# Side-chain swaps in a nanobody against a Lactonifactor DUF3783 protein

The target is a DUF3783 domain-containing protein from Lactonifactor.

Target sequence: MNPGCTVLLYNITDPGRKQKIKFICVRLGAKIITVEPAEYLQPVGALAKIPGMEKGAEAYEGPGFSEEMMLLKGFTDGQLNDLLRAFRRERLDKVNLKAVLTDTNREWNSLELYEELKREHEKMSGDPGQA

Starting nanobody, numbered sequentially rather than by an antibody scheme: QVQLQESGGGLVQAGGSLRLSCAASGTIYFIDTMGWYRQAPGKERELVASITSDGSTNYADSVKGRFTISRDNAKNTVYLQMNSLKPEDTAVYYCAVEAFTVTRGIPYRRYWGQGTQVTVSS

Structure prediction before any mutation:
């Protein structure tokens, strides 16, 4: 049984933008989970409802992060293409911090995921003319 | 690690043709968009053409009808056929790829090649 695809959304605060993103996800048949800062210490796989992964009781009380982030679970290549195409069709600004959930990162908490994506964004996004 | 290798640039007379190629290699999970940008001295980098994984294309108005973009998904390679070249097409042409790539996670990023010079003489 395919459990279906899931999108974890972080810090999508504009109501219009959030509604459009949710509409795209619903059209794709994806479950939507909004992650709140109190949950940032939990494994992202648990937040994504991977069977056998459980949330702990520890609440995060630190400053968190404000950047939008999106974690994609269980998307096929076709579904990834459809999601990205839908953003372009709707003229939505991209969510800069995006990742696919994997066996490697499902054990990370949201802070670890954020720092990895932020580091990759800063490290690998340079203008080739400035190489 | 993702690397983009451009080839096919050079010097050509006006009215001539060139074919650019760009092969993406490394630990790639899913390539969304491949394309070409160009930058002439003193000008901003501009999109020339792009092609999505499902084959949808987009062209700058200045190149429509003269340039054709295509991709070979099995080789992770994008091509730009440039016909009827004009001196104003002179620029450094950069391959660009938007993809999910495997590092410690699978982030979605845009990657750039080193660029290849195209010079069109009058």
């Amino acid at each position: 049984m395919n459990p279906g695809c899931t999108v974890l959304l972080y810090n999508i605060t504009d109501p219009g933008r959030k509604q459009k993103i949710k509409f795209i996800c619903v059209r794709l048949g994806a479950k939507i989970i909004t992650v709140e800062p109190a949950e940032y210490l939990q494994p992202v796989g648990a937040l994504a409802k991977i069977p056998g992964m459980e949330k702990g009781a520890e609440a995060y009380e630190g400053p968190g992060f404000s950047e939008e982030m999106m974690l994609l679970k269980g998307f096929t290549d076709g579904q990834l293409n459809d999601l990205l195409r839908a953003f372009r069709r709707e003229r939505l600004d991209k969510v800069n911090l995006k990742a696919v959930l994997t066996d490697t990162n499902r054990e990370w908490n949201s802070l670890e995921l954020y720092e990895e994506l932020k580091r990759e964004h800063e490290k690998m996004s340079g203008d080739p003319g400035q190489a | 690690q993702v690397q983009l290798q451009e080839s096919g640039g050079g010097l050509v007379q006006a009215g001539g043709s060139l074919r650019l190629s760009c092969a993406a290699s490394g630990t790639i999970y899913f390539i969304d968009t491949m394309g070409w940008y160009r930058q002439a001295p003193g000008k901003e980098r501009e999109l020339v053409a792009s092609i999505t994984s499902d084959g949808s294309t987009n062209y700058a108005d200045s190149v429509k009808g003269r340039f054709t973009i295509s991709r070979d998904n099995a080789k992770n390679t994008v091509y730009l056929q440039m016909n009827s070249l004009k001196p104003e097409d002179t620029a450094v042409y950069y391959c660009a790829v938007e993809a999910f790539t495997v590092t410690r996670g699978i982030p979605y990023r845009r990657y750039w090649g080193q660029g290849t010079q195209v010079t069109v003489s009058s």

Every structure and binding outcome here is computed rather than measured.

## 1. Thr33Ile

The Thr33Ile mutant looks, in the prediction, like a better binder than the starting design. Old and new side chains at this CDR1 position only graze the target's Arg88, and the binder's Arg109 stops packing against target Glu120, so the contacts don't explain the gain. This mutant becomes the running best.

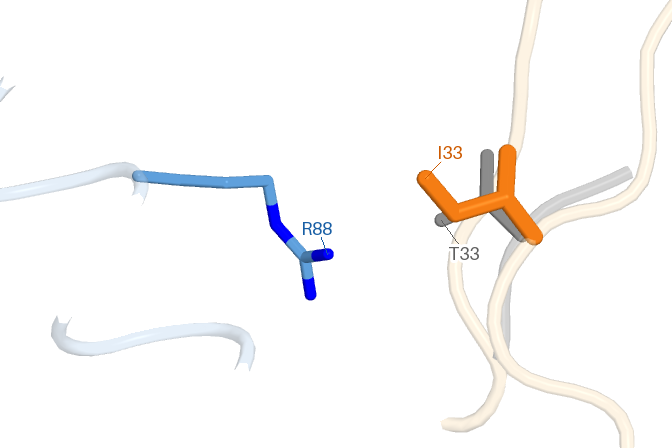
Thr33Ile beside target Arg88, with the old side chain in gray, the new one in orange and the target in blue. The close-ups each come from a single predicted structure, whose polar contacts are dashed; a bond that most other predictions lack is treated as absent in the text.

## 2. Pro107Phe

Predicted binding strength for the Pro107Phe mutant is higher than for the running best. Proline at this CDR3 position rests against target Glu120 alone. Phenylalanine keeps that contact and reaches the target's Ala99, Trp108, Leu113, Glu116 and Leu117, while the binder's Arg109 returns to Glu120. The ring probably fills a largely hydrophobic hollow that proline leaves open. The swap is kept.

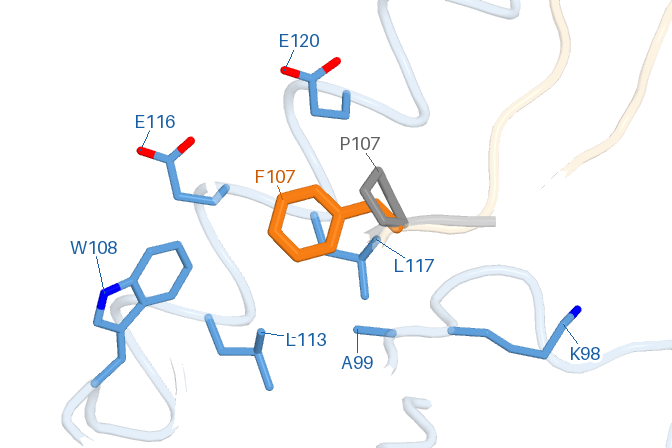
Pro107Phe among target Ala99, Trp108, Leu113, Glu116, Leu117 and Glu120.

## 3. Tyr29Leu

Here's the takeaway for Tyr29Leu: predicted binding deteriorates. The CDR1 tyrosine lies against target Leu80 and Val100, whereas leucine meets Asp77, a poor partner for a hydrocarbon. The binder's Phe30 also comes off target Asp77, and its Phe100 off target Ala99. Lost hydrophobic packing is the likely cost, and Tyr29 stays.

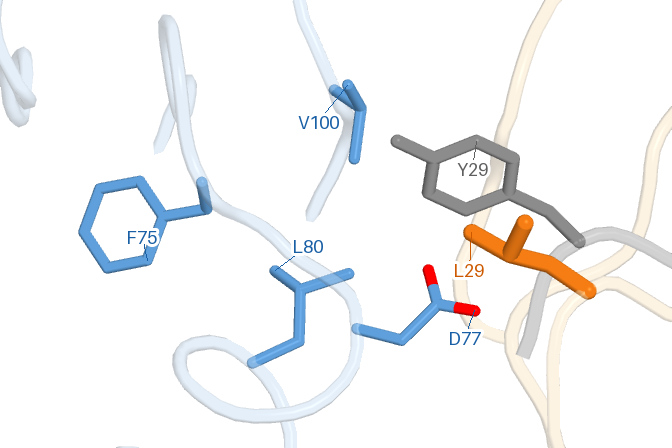
Tyr29Leu with target Phe75, Asp77, Leu80 and Val100.

## 4. Ile106Tyr

Per the model, Ile106Tyr probably lowers affinity for the target. Either residue at this CDR3 position makes a main-chain hydrogen bond with target Val100 and leans on Val100 and Thr102. Elsewhere, binder Arg104 gains a backbone hydrogen bond to target Thr104, and binder Arg110 leaves target Met124. These changes don't clearly account for the drop. Isoleucine is retained.

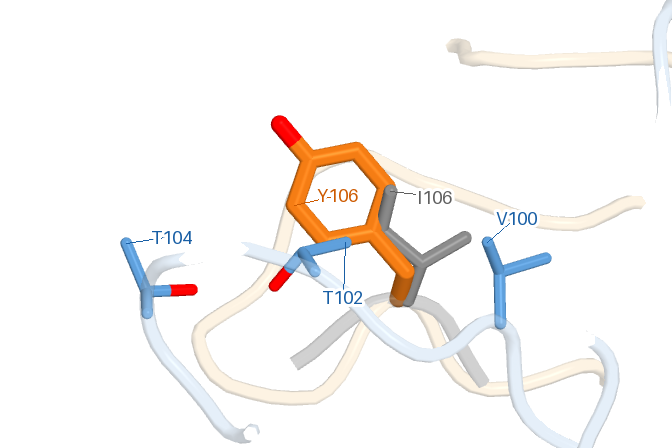
Ile106Tyr next to target Val100, Thr102 and Thr104.

## 5. Ser56Arg + Phe107Pro

The binder with Ser56Arg + Phe107Pro is expected to bind far less avidly than the running best. Position 56, in CDR2, makes no lasting contact as serine or arginine. Proline at 107 gives up the ring's broad packing and only brushes target Lys98, Ala99 and Leu117. Mutant 2 suggests that this reversal does harm, though the arginine may add to it. Neither swap is kept.

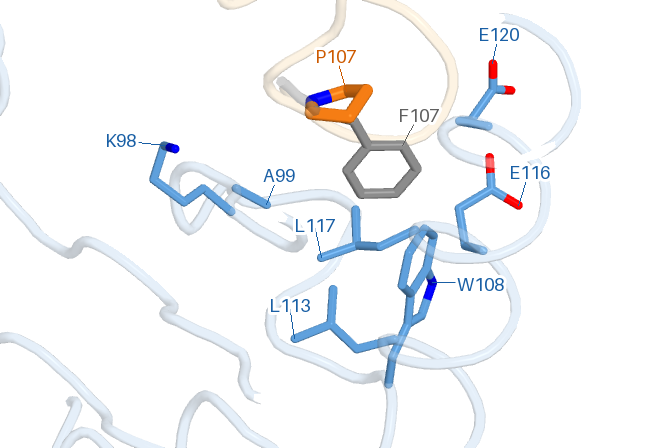
Phe107Pro with target Lys98, Ala99, Trp108, Leu113, Glu116, Leu117 and Glu120.

## 6. Ile106Val

What Ile106Val does to modelled binding is leave it about as is. Valine preserves the backbone hydrogen bond to target Val100 and the packing against Val100 and Thr102. Taken with the tyrosine result, this suggests that a compact, beta-branched residue suits pairing with the target's strand, and that isoleucine's extra carbon matters little. The running best keeps Ile106.

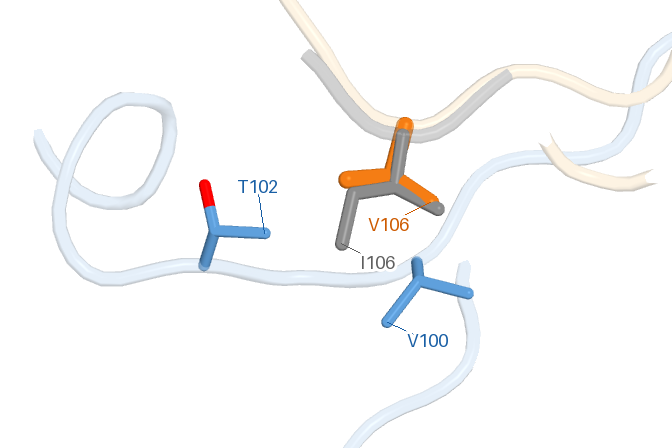
Ile106Val alongside target Val100 and Thr102.

## 7. Arg110Val

The Arg110Val mutant is predicted to be neither a better nor a worse binder than the running best. This CDR3 arginine touches target Met124 but also sits near the positive charge of target Lys94. Valine removes the repulsion and most of the packing, and the two effects may cancel. The swap is not adopted.

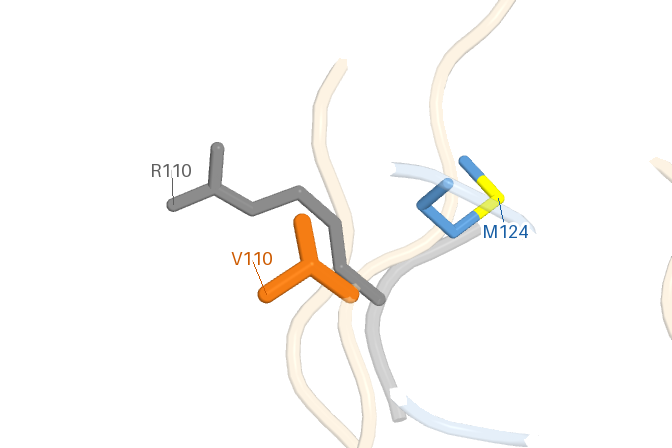
Arg110Val near target Met124.

## 8. Asp32Ser

Computed binding strength for the Asp32Ser mutant is lower than for the running best. The CDR1 aspartate forms a salt bridge with target Arg88 and rests on Leu84, while serine hardly reaches either. The nanobody shifts, and its Phe30, Asp54 and Phe100 lose their contacts with target Asp77, Arg85 and Leu80, respectively. Asp32 stays.

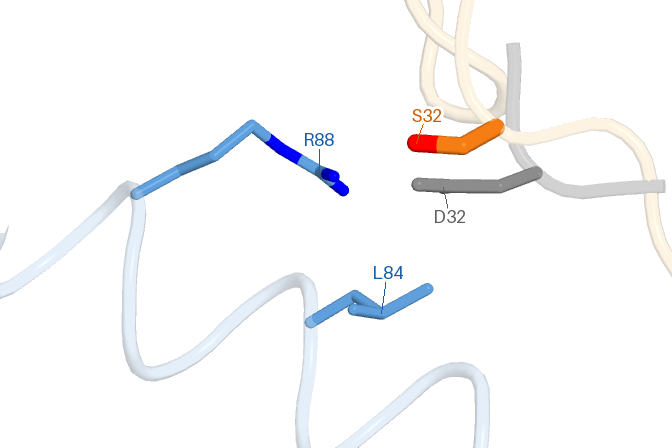
Asp32Ser with target Leu84 and Arg88.

## 9. Asp32Ala

The takeaway for Asp32Ala is that modelled binding deteriorates. The bridge to target Arg88 disappears again, as does the packing of binder Thr52 against that arginine and of binder Phe100 against target Ala99. A new hydrogen bond from binder Asp54 to target Asn81 apparently cannot compensate. Both neutral replacements fare worse, which points to the negative charge as what matters, and the aspartate remains.

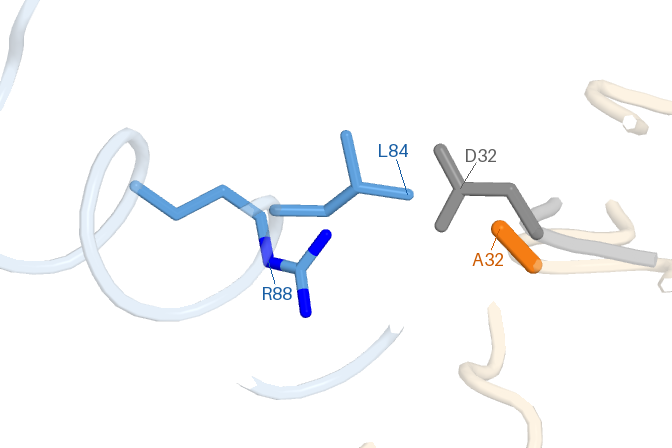
Asp32Ala with target Leu84 and Arg88.

## 10. Phe100Trp

According to the model, Phe100Trp probably lowers affinity. This CDR3 phenylalanine sits among target Leu72, Leu80, Lys98, Ala99 and Val100. Tryptophan keeps them all and adds Leu84, but the nanobody moves: its Tyr29 trades target Leu80 for Asp77, its Phe30 leaves Asp77, and its Ser53 loses a hydrogen bond to target Asn81. The larger ring seems to fit only by displacing its neighbors, and it is not kept.

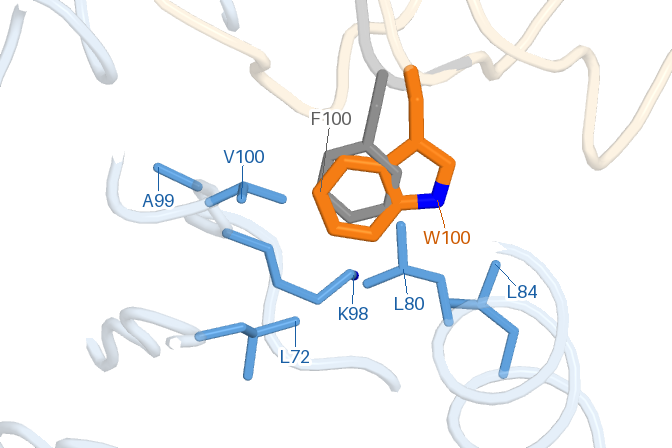
Phe100Trp among target Leu72, Leu80, Leu84, Lys98, Ala99 and Val100.

## 11. Arg104His

The binder with Arg104His should, by the prediction, bind less avidly than the running best. Arginine at this CDR3 position forms a salt bridge with target Glu116. Histidine lies against Glu116 and Trp108 but, being shorter and mostly uncharged, makes no bridge. That is the likely reason for the loss, and Arg104 stays.

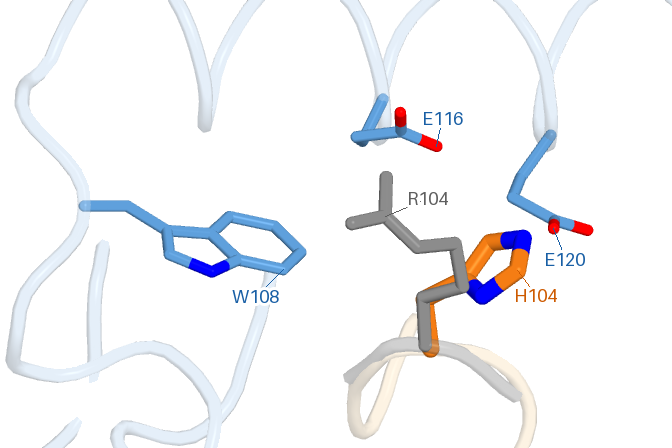
Arg104His beside target Trp108, Glu116 and Glu120.

## 12. Asp54Ala

What Asp54Ala does to predicted binding is weaken it. The CDR2 aspartate pairs with target Arg85, whereas alanine merely grazes Asn81. Arg85 and Arg88 lie about a turn apart on one target helix, and each appears to favor an acidic partner. Asp54 is retained.

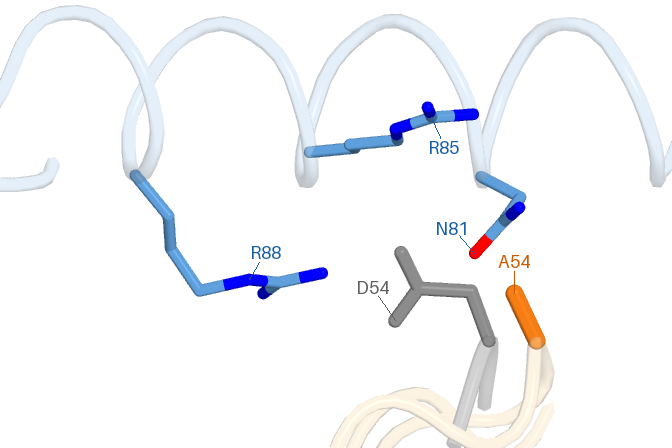
Asp54Ala with target Asn81, Arg85 and Arg88.

## 13. Phe100Leu

In the model, the Phe100Leu mutant looks like a far worse binder than the running best. Leucine holds on to target Leu80 and Val100 but loses Leu72, Lys98 and Ala99. With tryptophan also worse, this site seems to select for size and shape as well as hydrophobicity. Phenylalanine stays.

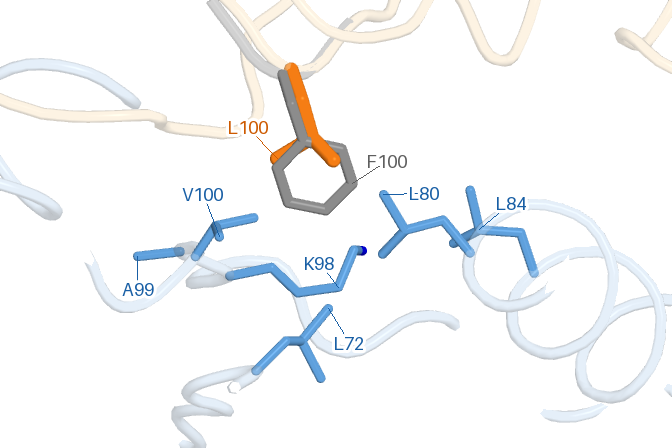
Phe100Leu among target Leu72, Leu80, Leu84, Lys98, Ala99 and Val100.

## 14. Phe30Ser

Modelled binding strength for the Phe30Ser mutant seems lower than for the running best. The CDR1 ring covers Asp77, Leu80 and Asn81 on the target helix. Serine only skims Asn81, probably leaving that surface uncovered, and binder Phe100 slips off target Ala99. The swap is dropped.

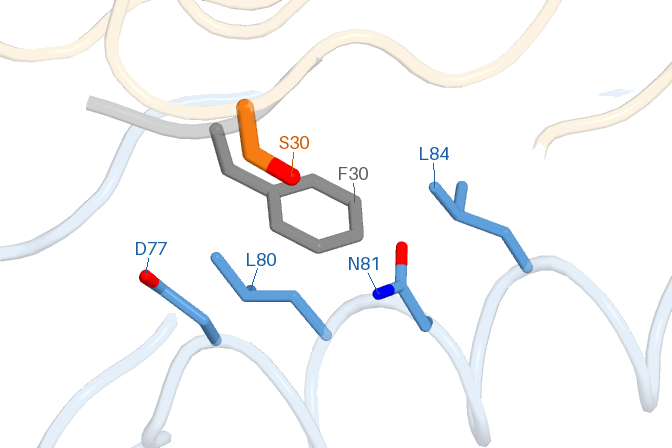
Phe30Ser facing target Asp77, Leu80, Asn81 and Leu84.

## 15. Gly105Asp + Ile106Asp

Here's the takeaway for Gly105Asp + Ile106Asp: predicted binding deteriorates sharply. In the running best, CDR3's Gly105 brushes target Trp108, and Ile106 pairs with the target strand at Val100. The mutant cannot be placed reliably on the target, so there are no new contacts to read. Adjacent carboxylates would plausibly be costly to bury here, but neither swap is tested alone. Both are discarded.

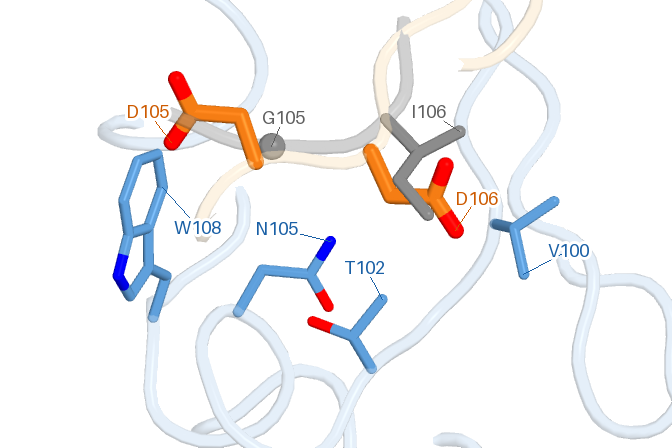
Gly105Asp + Ile106Asp with target Val100, Thr102, Asn105 and Trp108.

## 16. Arg109Leu + Arg110Lys

Per the model, Arg109Leu + Arg110Lys probably boosts affinity for the target. In CDR3, Arg109 bridges to target Glu120 and touches Met124, but lies close to the target's Lys123. Leucine gives up the bridge and settles against Glu120 and His121. Lysine at 110 loosens the contact with Met124 and avoids arginine's approach to target Lys94, while binder Tyr111 picks up Met124. Relief of charge repulsion may explain the gain, though neither swap can be credited separately. Both are carried forward.

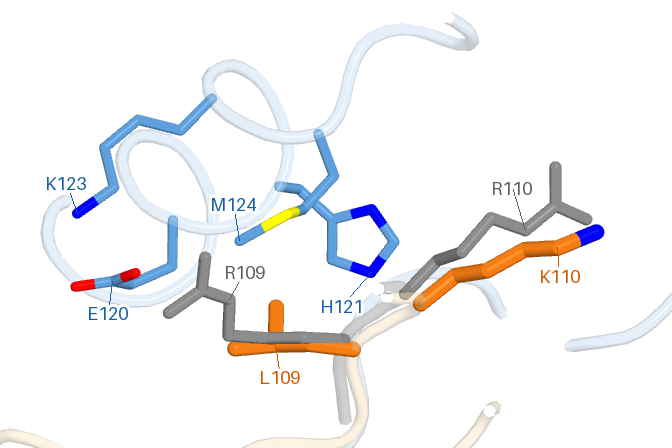
Arg109Leu + Arg110Lys along target Glu120, His121, Lys123 and Met124.

## 17. Ser53Leu

The binder with Ser53Leu is expected to bind more avidly than the running best. The CDR2 serine hydrogen-bonds to target Asn81, and leucine packs against it instead. Binder Phe30 loses target Leu80, and binder Phe100 loses target Ala99, so the contacts offer no clear explanation. Perhaps covering surface is worth more here than a hydrogen bond that competes with water. The swap is kept.

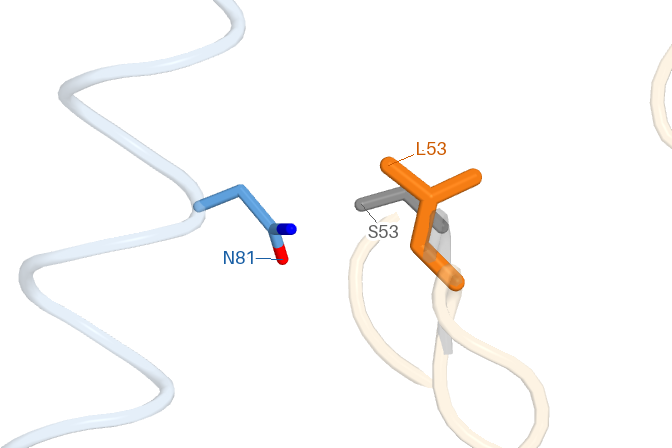
Ser53Leu beside target Asn81.

## The final design

The overall best carries Thr33Ile + Ser53Leu + Pro107Phe + Arg109Leu + Arg110Lys. It is predicted to bind far better than the starting nanobody, and its interface is modelled with confidence.

Final sequence: QVQLQESGGGLVQAGGSLRLSCAASGTIYFIDIMGWYRQAPGKERELVASITLDGSTNYADSVKGRFTISRDNAKNTVYLQMNSLKPEDTAVYYCAVEAFTVTRGIFYLKYWGQGTQVTVSS

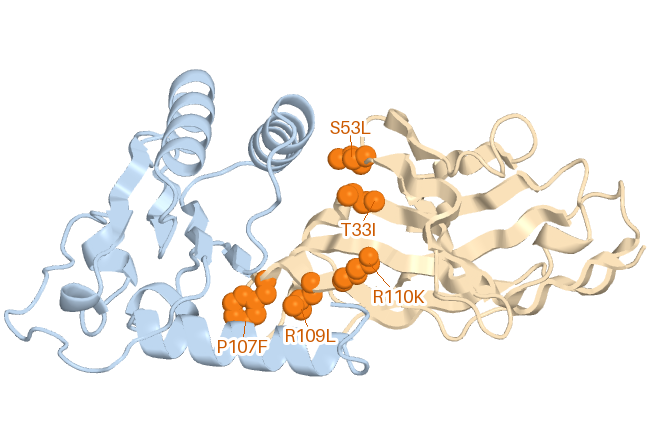
The final complex, with the target in pale blue, the binder in pale orange and side chains that differ from the start as orange spheres.

## What this target wants

The predictions favor a CDR3 with phenylalanine at both 100 and 107, each in a largely hydrophobic site between the target's strand and helix residues. The binder's Ile106 and Tyr108 pair backbone to backbone with target Val100 and Lys98, and valine serves about as well at 106. In CDR1, the aromatic Tyr29 and Phe30 are preferred to the smaller replacements tried.

Around this core, the predictions favor matched charges: binder Asp32, Asp54 and Arg104 opposite target Arg88, Arg85 and Glu116, respectively. They also favor the binder's Leu109 and Lys110 as a pair, along with Ile33 and Leu53 for less evident reasons.

They argue against removing those three salt bridges, placing leucine or tryptophan at binder position 100, tyrosine at 106 or proline at 107, and introducing paired aspartates at 105 and 106.